# Reading the interface between a minibinder and an ATP-grasp protein

The surface this binder covers is a largely nonpolar helix and its flanking loops, near the C-terminal end of the target, an ATP-grasp domain-containing protein from Chryseobacterium. All structures and outcomes here are computed; none was measured.

Target: MDKVTNIKGFDTLDLESMVFTSEVVEWELEVRCFVLNNQLITHSSYWRNDAFDTSPLSGSEQKELFDFFENFIQQYGETLPKAIVLDFGIIKGKGWALIEANPAWCSDLYTCDAEKALEVIVKSCFKN

The 63-residue starting binder, our initial running best: GDYLAVPARGQNKVLVYDFDTGKTRTFREKNVEQAEVDNEEDILYIAKYDDDGELVFKRISLN

Backbone model:
């Protein structure tokens, strides 16, 4: 059973961007991103091709992630909390999409840089 | 005290952030699974797997 995906954005996204489909999607890659002040601080894959997998991203995958992230931030960054975890992934046959947004203080690190992730986690414990 | 423990699974360490000082302490803990601080007693509790693959618990006083 593939994960049920959530394509909803944050509360400033328009309704058309928040379309939730009943179709089960297959994720080729899922990457956890610790984000502080709209900058990607550290990231780790955690899923590839129907399995838990934390192998490093290829150079091309990393470029694609950063390009998608920058576009995402340009569109939605003003509405994001200062410190947050964003999971992005590649939907088979469709491309990059947001999987989920999570509070940083309750997010697993996988293979993220622990010291960098801690900075984001600590900031998520303060209001602002 | 006022501590936050972050287990870095797969990295064999636990980071403990002290909100009062802003400093981080790093504890090397092979095969760590979970970590949490009892802030009334200032004790770091660690769950980890030993060399036989059994889950064991360890306590470390932070003071």

## Gln11→Asn

Binder loop residue Gln11 hydrogen-bonds to the backbone of target Cys112. What happens if it is shortened?

Prediction: This mutant is far less likely to bind, and the model cannot place it reliably. Asparagine keeps the amide but may lack the reach.

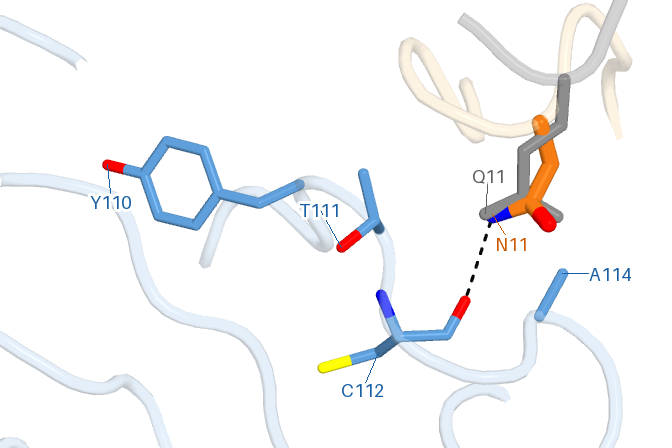
Gln11→Asn beside target Tyr110, Thr111, Cys112 and Ala114, with the old side chain gray, the new orange and target residues blue. The close-ups each come from a single predicted structure, whose polar contacts are dashed; the text counts only contacts that most of the models share.

## Val6→Phe, Ala8→Asn, Gln11→Gly

In the binder's first strand, Val6 rests against target Leu109, Leu118 and Ile121, and Ala8 grazes target Leu109 and Ala114. What if both grow while Gln11 loses its side chain?

Prediction: A much weaker binder is expected, with no dependable pose. Crowding or the missing hydrogen bond could be responsible.

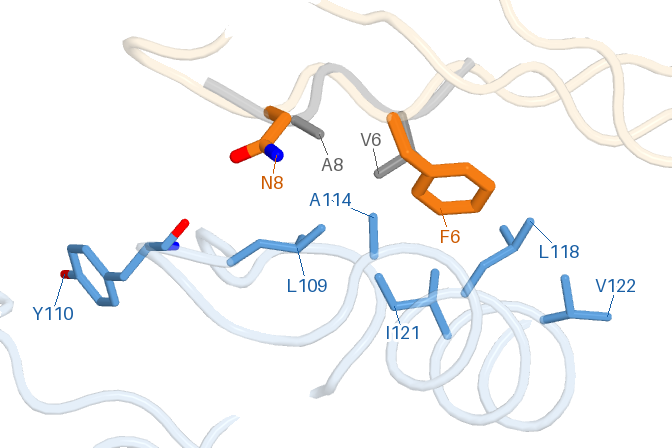
Val6→Phe and Ala8→Asn near target Leu109, Ala114, Leu118 and Ile121.

## Gly10→Phe, Val32→Ile, Glu40→Asp

None of these binder loop residues makes lasting target contact. Does changing them matter?

Prediction: The edits are predicted to stabilize the complex, and the mutant becomes the running best. Phe10 settles against target Phe52, Tyr110 and Thr111, while Ile32 and Asp40 stay clear. Aromatic packing is a plausible cause, though untested alone.

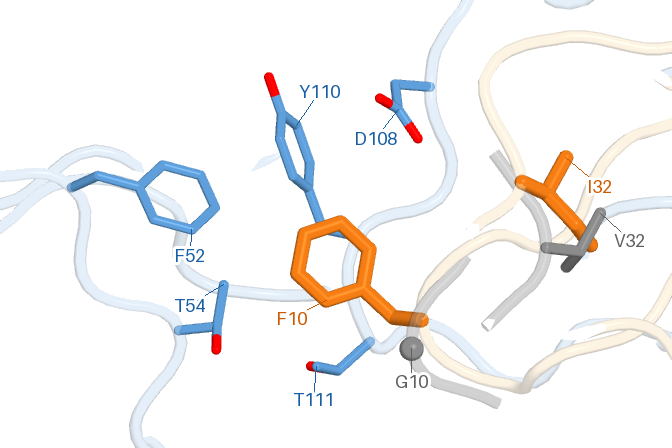
Gly10→Phe and Val32→Ile, with target Phe52, Tyr110 and Thr111.

## Pro7→Gln, Phe10→Asn, Leu15→Phe

In the binder, Pro7 brushes target Leu109, Phe10 holds its aromatic patch, and second-strand Leu15 meets target Ala114 and Leu118. How does replacing all three fare?

Prediction: Binding becomes far less likely, and the model finds no convincing arrangement. Losing the ring at 10 or crowding the helix at 15 might explain it.

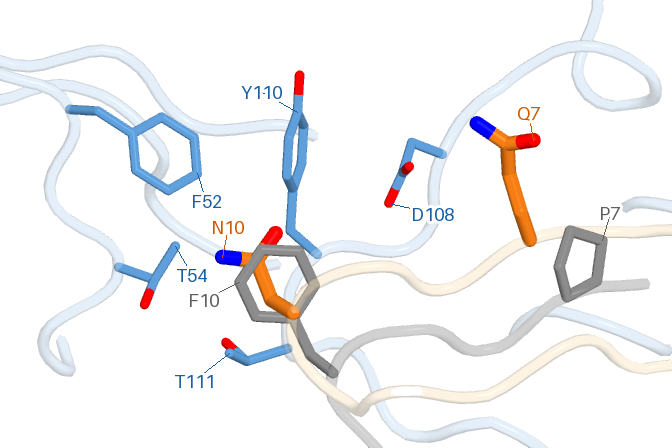
Phe10→Asn and Pro7→Gln, with target Phe52, Tyr110 and Thr111.

## Gln11→Val

Binder Gln11 now hydrogen-bonds to the backbone of target Tyr110 and Cys112 and leans on target Ala114. What does a nonpolar replacement do?

Prediction: We expect a weaker binder. Val11 only skims target Tyr110, Thr111, Cys112 and Ala114, and binder Phe10 trades target Thr111 for Asp108. Valine's side chain cannot hydrogen-bond, which probably accounts for the decline.

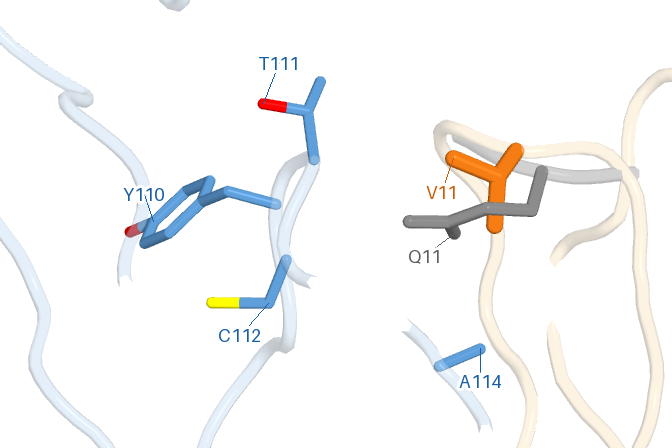
Gln11→Val beside target Tyr110, Thr111, Cys112 and Ala114.

## Leu4→Met, Ala8→Met, Gln11→Phe

Binder Leu4, in the first strand, lightly contacts target Ile121, Val122 and Cys125. What if it, the small Ala8 and the hydrogen-bonding Gln11 all take large nonpolar replacements?

Prediction: This combination is predicted to destabilize the complex severely, leaving its geometry uncertain. Phenylalanine cannot replace the amide's bonds, and Met8 may need too much room.

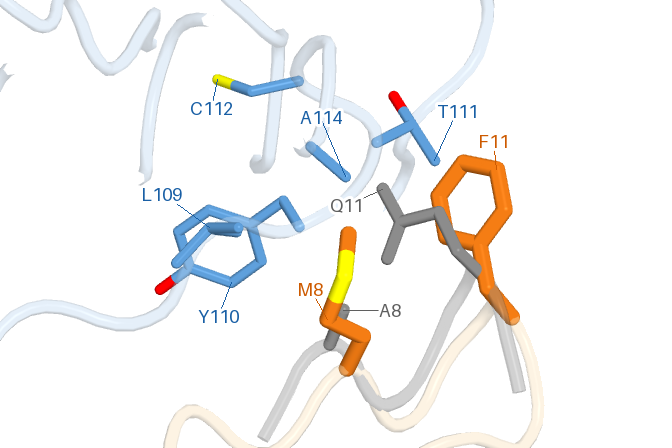
Gln11→Phe and Ala8→Met near target Leu109, Tyr110, Cys112 and Ala114.

## Arg9→Pro, Lys13→Gln, Phe19→Val

Binder Arg9 and Lys13 form salt bridges with target Asp108 and Glu115, respectively, while Phe19 covers target Cys125 and Phe126. What follows from removing two charges and a ring?

Prediction: The mutant is expected to bind far more weakly. Pro9 makes no lasting contact, Gln13 just reaches target Ala114, and Val19 retains only target Phe126. Lost charge pairing and reduced packing may both contribute.

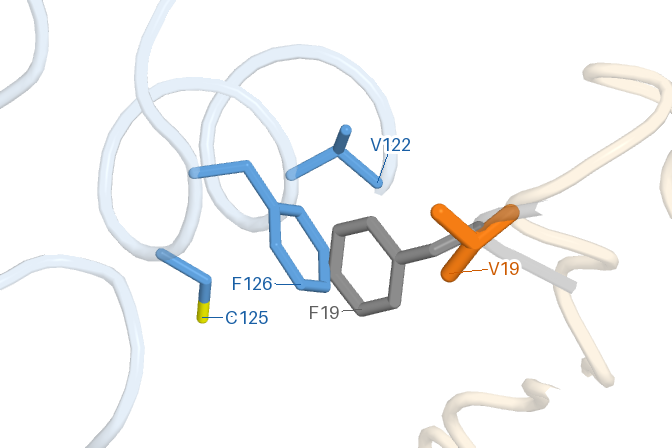
Phe19→Val beside target Val122, Cys125 and Phe126.

## Ala8→Phe

Binder Ala8 has only glancing contact with target Leu109 and Ala114. How does a ring fare here?

Prediction: By the model, binding is much less likely, and no trustworthy pose emerges. Light contact may reflect a small side chain in a tight space.

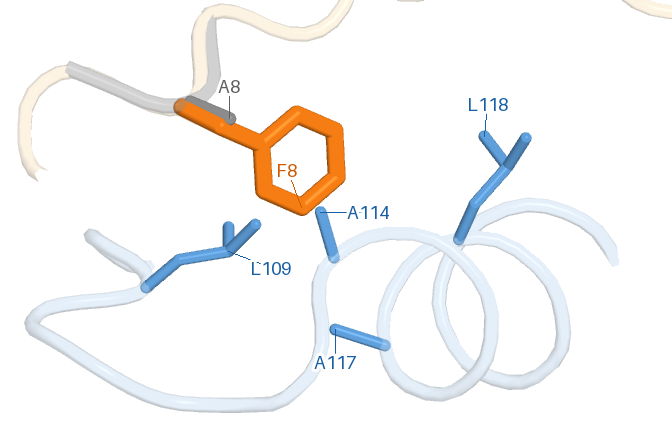
Ala8→Phe overlaid on the earlier pose, near target Leu109, Ala114, Ala117 and Leu118.

## Leu4→Arg, Gln11→Phe, Leu15→Glu

Binder Leu4 and Leu15 face nonpolar parts of the target helix, and Gln11 bonds to the preceding loop. What if their polar and nonpolar characters are reversed?

Prediction: Strong destabilization is predicted, with the binder's placement unresolved. Besides the lost amide, binder Glu15 could bring an unwelcome charge near target Leu118 and Glu115.

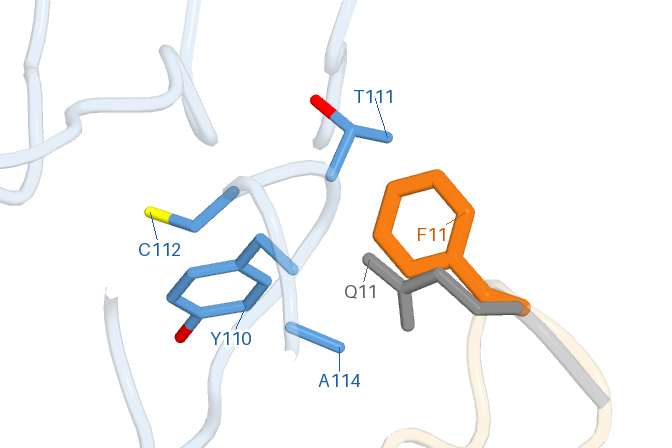
Gln11→Phe overlaid on the earlier pose, near target Tyr110, Thr111, Cys112 and Ala114.

## Leu4→Arg

Binder Leu4 skirts target Ile121, Val122 and Cys125. What does arginine do alone?

Prediction: A weaker binder is expected. Arg4 lies against target Trp105 and hydrogen-bonds to its backbone, but these gains apparently do not offset replacing leucine beside a nonpolar surface.

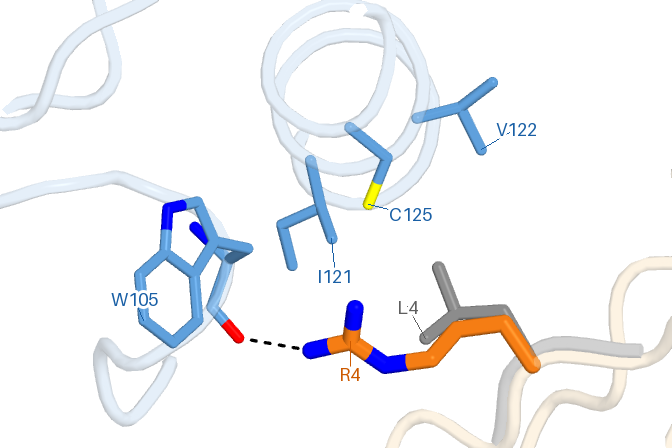
Leu4→Arg with target Trp105, Ile121, Val122 and Cys125.

## Ala8→Asp

What about a short, charged side chain where binder Ala8 grazes target Leu109 and Ala114?

Prediction: The edit is predicted to destabilize the complex greatly. Asp8 presses against target Leu109, and binder Gln11 loses its bond to target Tyr110, although binder Phe10 gains target Thr54 and binder Tyr17 regains target Leu118. Extra bulk and a partly buried charge probably disturb the fit.

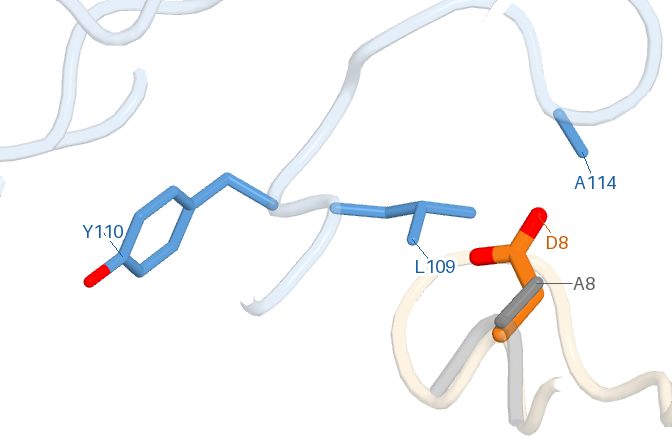
Ala8→Asp near target Leu109, Tyr110 and Ala114.

## Ala8→Ile

Binder Ala8's light contacts, target Leu109 and Ala114, are both nonpolar. How does isoleucine suit them?

Prediction: This mutant is far less likely to bind, and the model cannot settle its position. Aromatic, acidic and aliphatic replacements all fare badly, suggesting that size is the constraint.

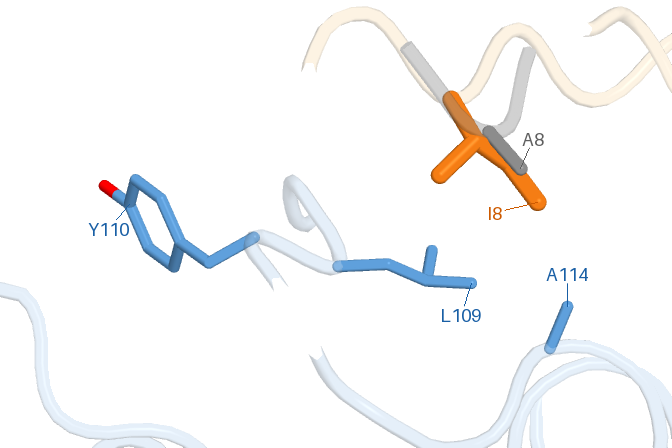
Ala8→Ile near target Leu109, Tyr110 and Ala114.

## Asn12→Lys, Arg28→Tyr, Lys58→Val

These residues, in binder strands two, three and six, have no persistent target contact. What comes of replacing them?

Prediction: We expect a stronger binder, and it becomes the running best. The new residues also stay off the target, so contacts do not explain the gain.

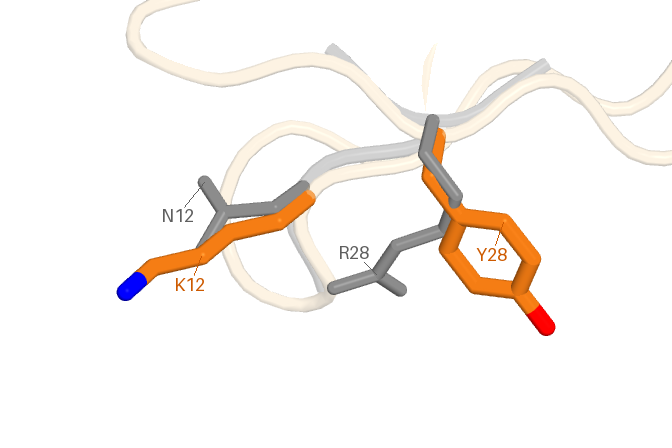
Asn12→Lys and Arg28→Tyr, with no target residue close enough to draw.

## Leu15→His, Tyr17→Arg, Thr24→Ala

Binder Leu15 contacts target Ala114, Glu115 and Leu118; Tyr17 meets target Val122; and third-strand Thr24 meets target Leu118. How does the sheet respond to these three edits?

Prediction: Much weaker binding is expected, and no reliable pose is found. Together, the edits probably spoil the nonpolar cover over the target helix.

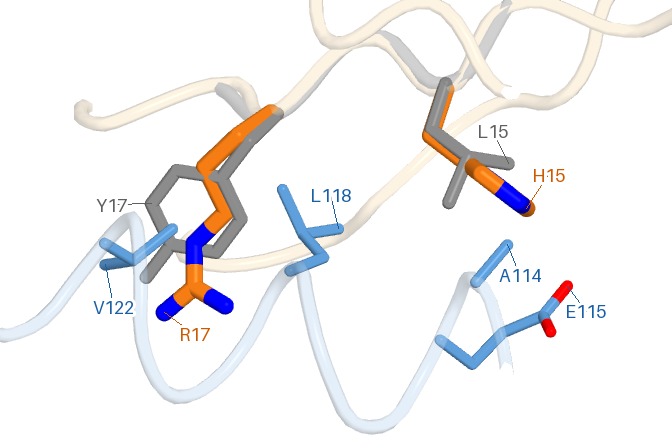
Leu15→His and Tyr17→Arg overlaid on the earlier pose, near target Ala114, Glu115, Leu118 and Val122.

## Ala47→Pro

Ala47, in the binder's fifth strand, makes no sustained target contact. What does proline do there?

Prediction: The mutant is more likely to bind, by the model, and becomes the running best. Pro47 adds no target contact; it may act by restricting the binder's backbone.

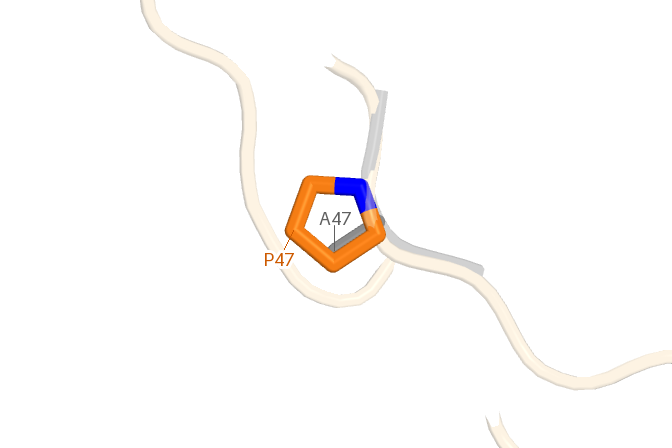
Ala47→Pro, with no target residue close enough to draw.

## Gly1→Ser, Glu33→Ile, Phe57→Tyr

Binder loop residues Gly1 and Glu33 and sixth-strand Phe57 all lie off the interface. Do these edits register?

Prediction: Expected binding is essentially unchanged, so the running best stands. None of the replacements engages the target.

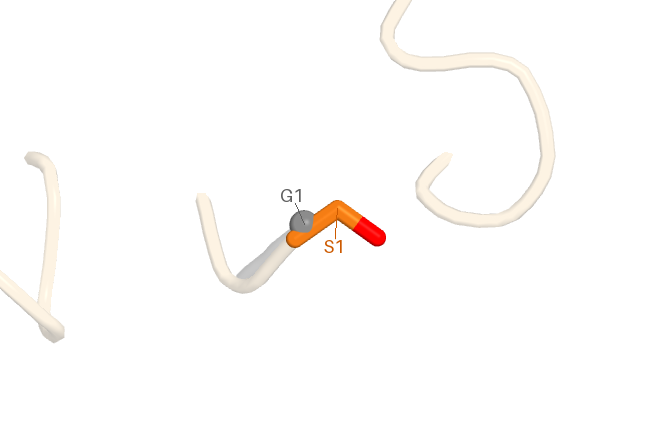
Gly1→Ser, with no target residue close enough to draw.

## What this target asks of a binder

The best design overall carries Gly10→Phe, Asn12→Lys, Arg28→Tyr, Val32→Ile, Glu40→Asp, Ala47→Pro and Lys58→Val. It is predicted to be a much stronger binder than the start, with a confidently modelled interface.

Final binder: GDYLAVPARFQKKVLVYDFDTGKTRTFYEKNIEQAEVDNDEDILYIPKYDDDGELVFVRISLN

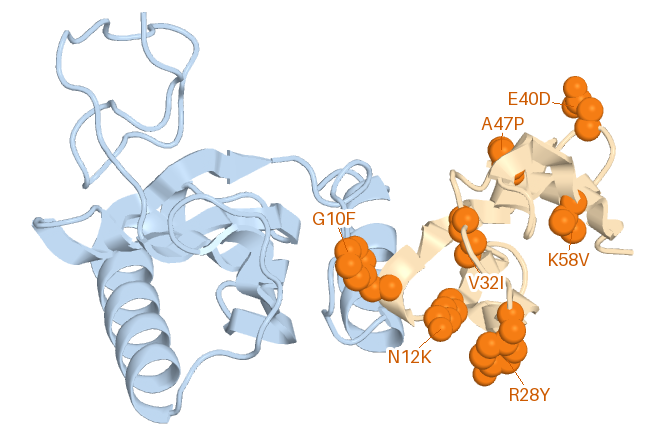
The final complex, with the target pale blue, the binder pale orange and side chains differing from the start as orange spheres.

The predictions favor nonpolar cover along the target helix: binder Val6 against target Leu109, Leu118 and Ile121, binder Leu15 and Thr24 against target Leu118, and binder Tyr17 against target Val122. Binder rings flank this core, Phe19 on target Cys125 and Phe126, and Phe10 on target Phe52, Thr54, Tyr110 and Thr111. Binder Lys13 supplies a positive charge for target Glu115, whereas the Arg9 salt bridge is absent from the final interface. Support for these choices comes from contacts and combined edits.

Single edits give firmer guidance. The predictions favor glutamine at binder position 11, long and polar enough to bond with the backbone of target Tyr110 and Cys112, along with a small alanine at 8, leucine at 4 and, away from the interface, proline at 47. They disfavor a shorter or nonpolar side chain at 11, arginine at 4, and added bulk at 8.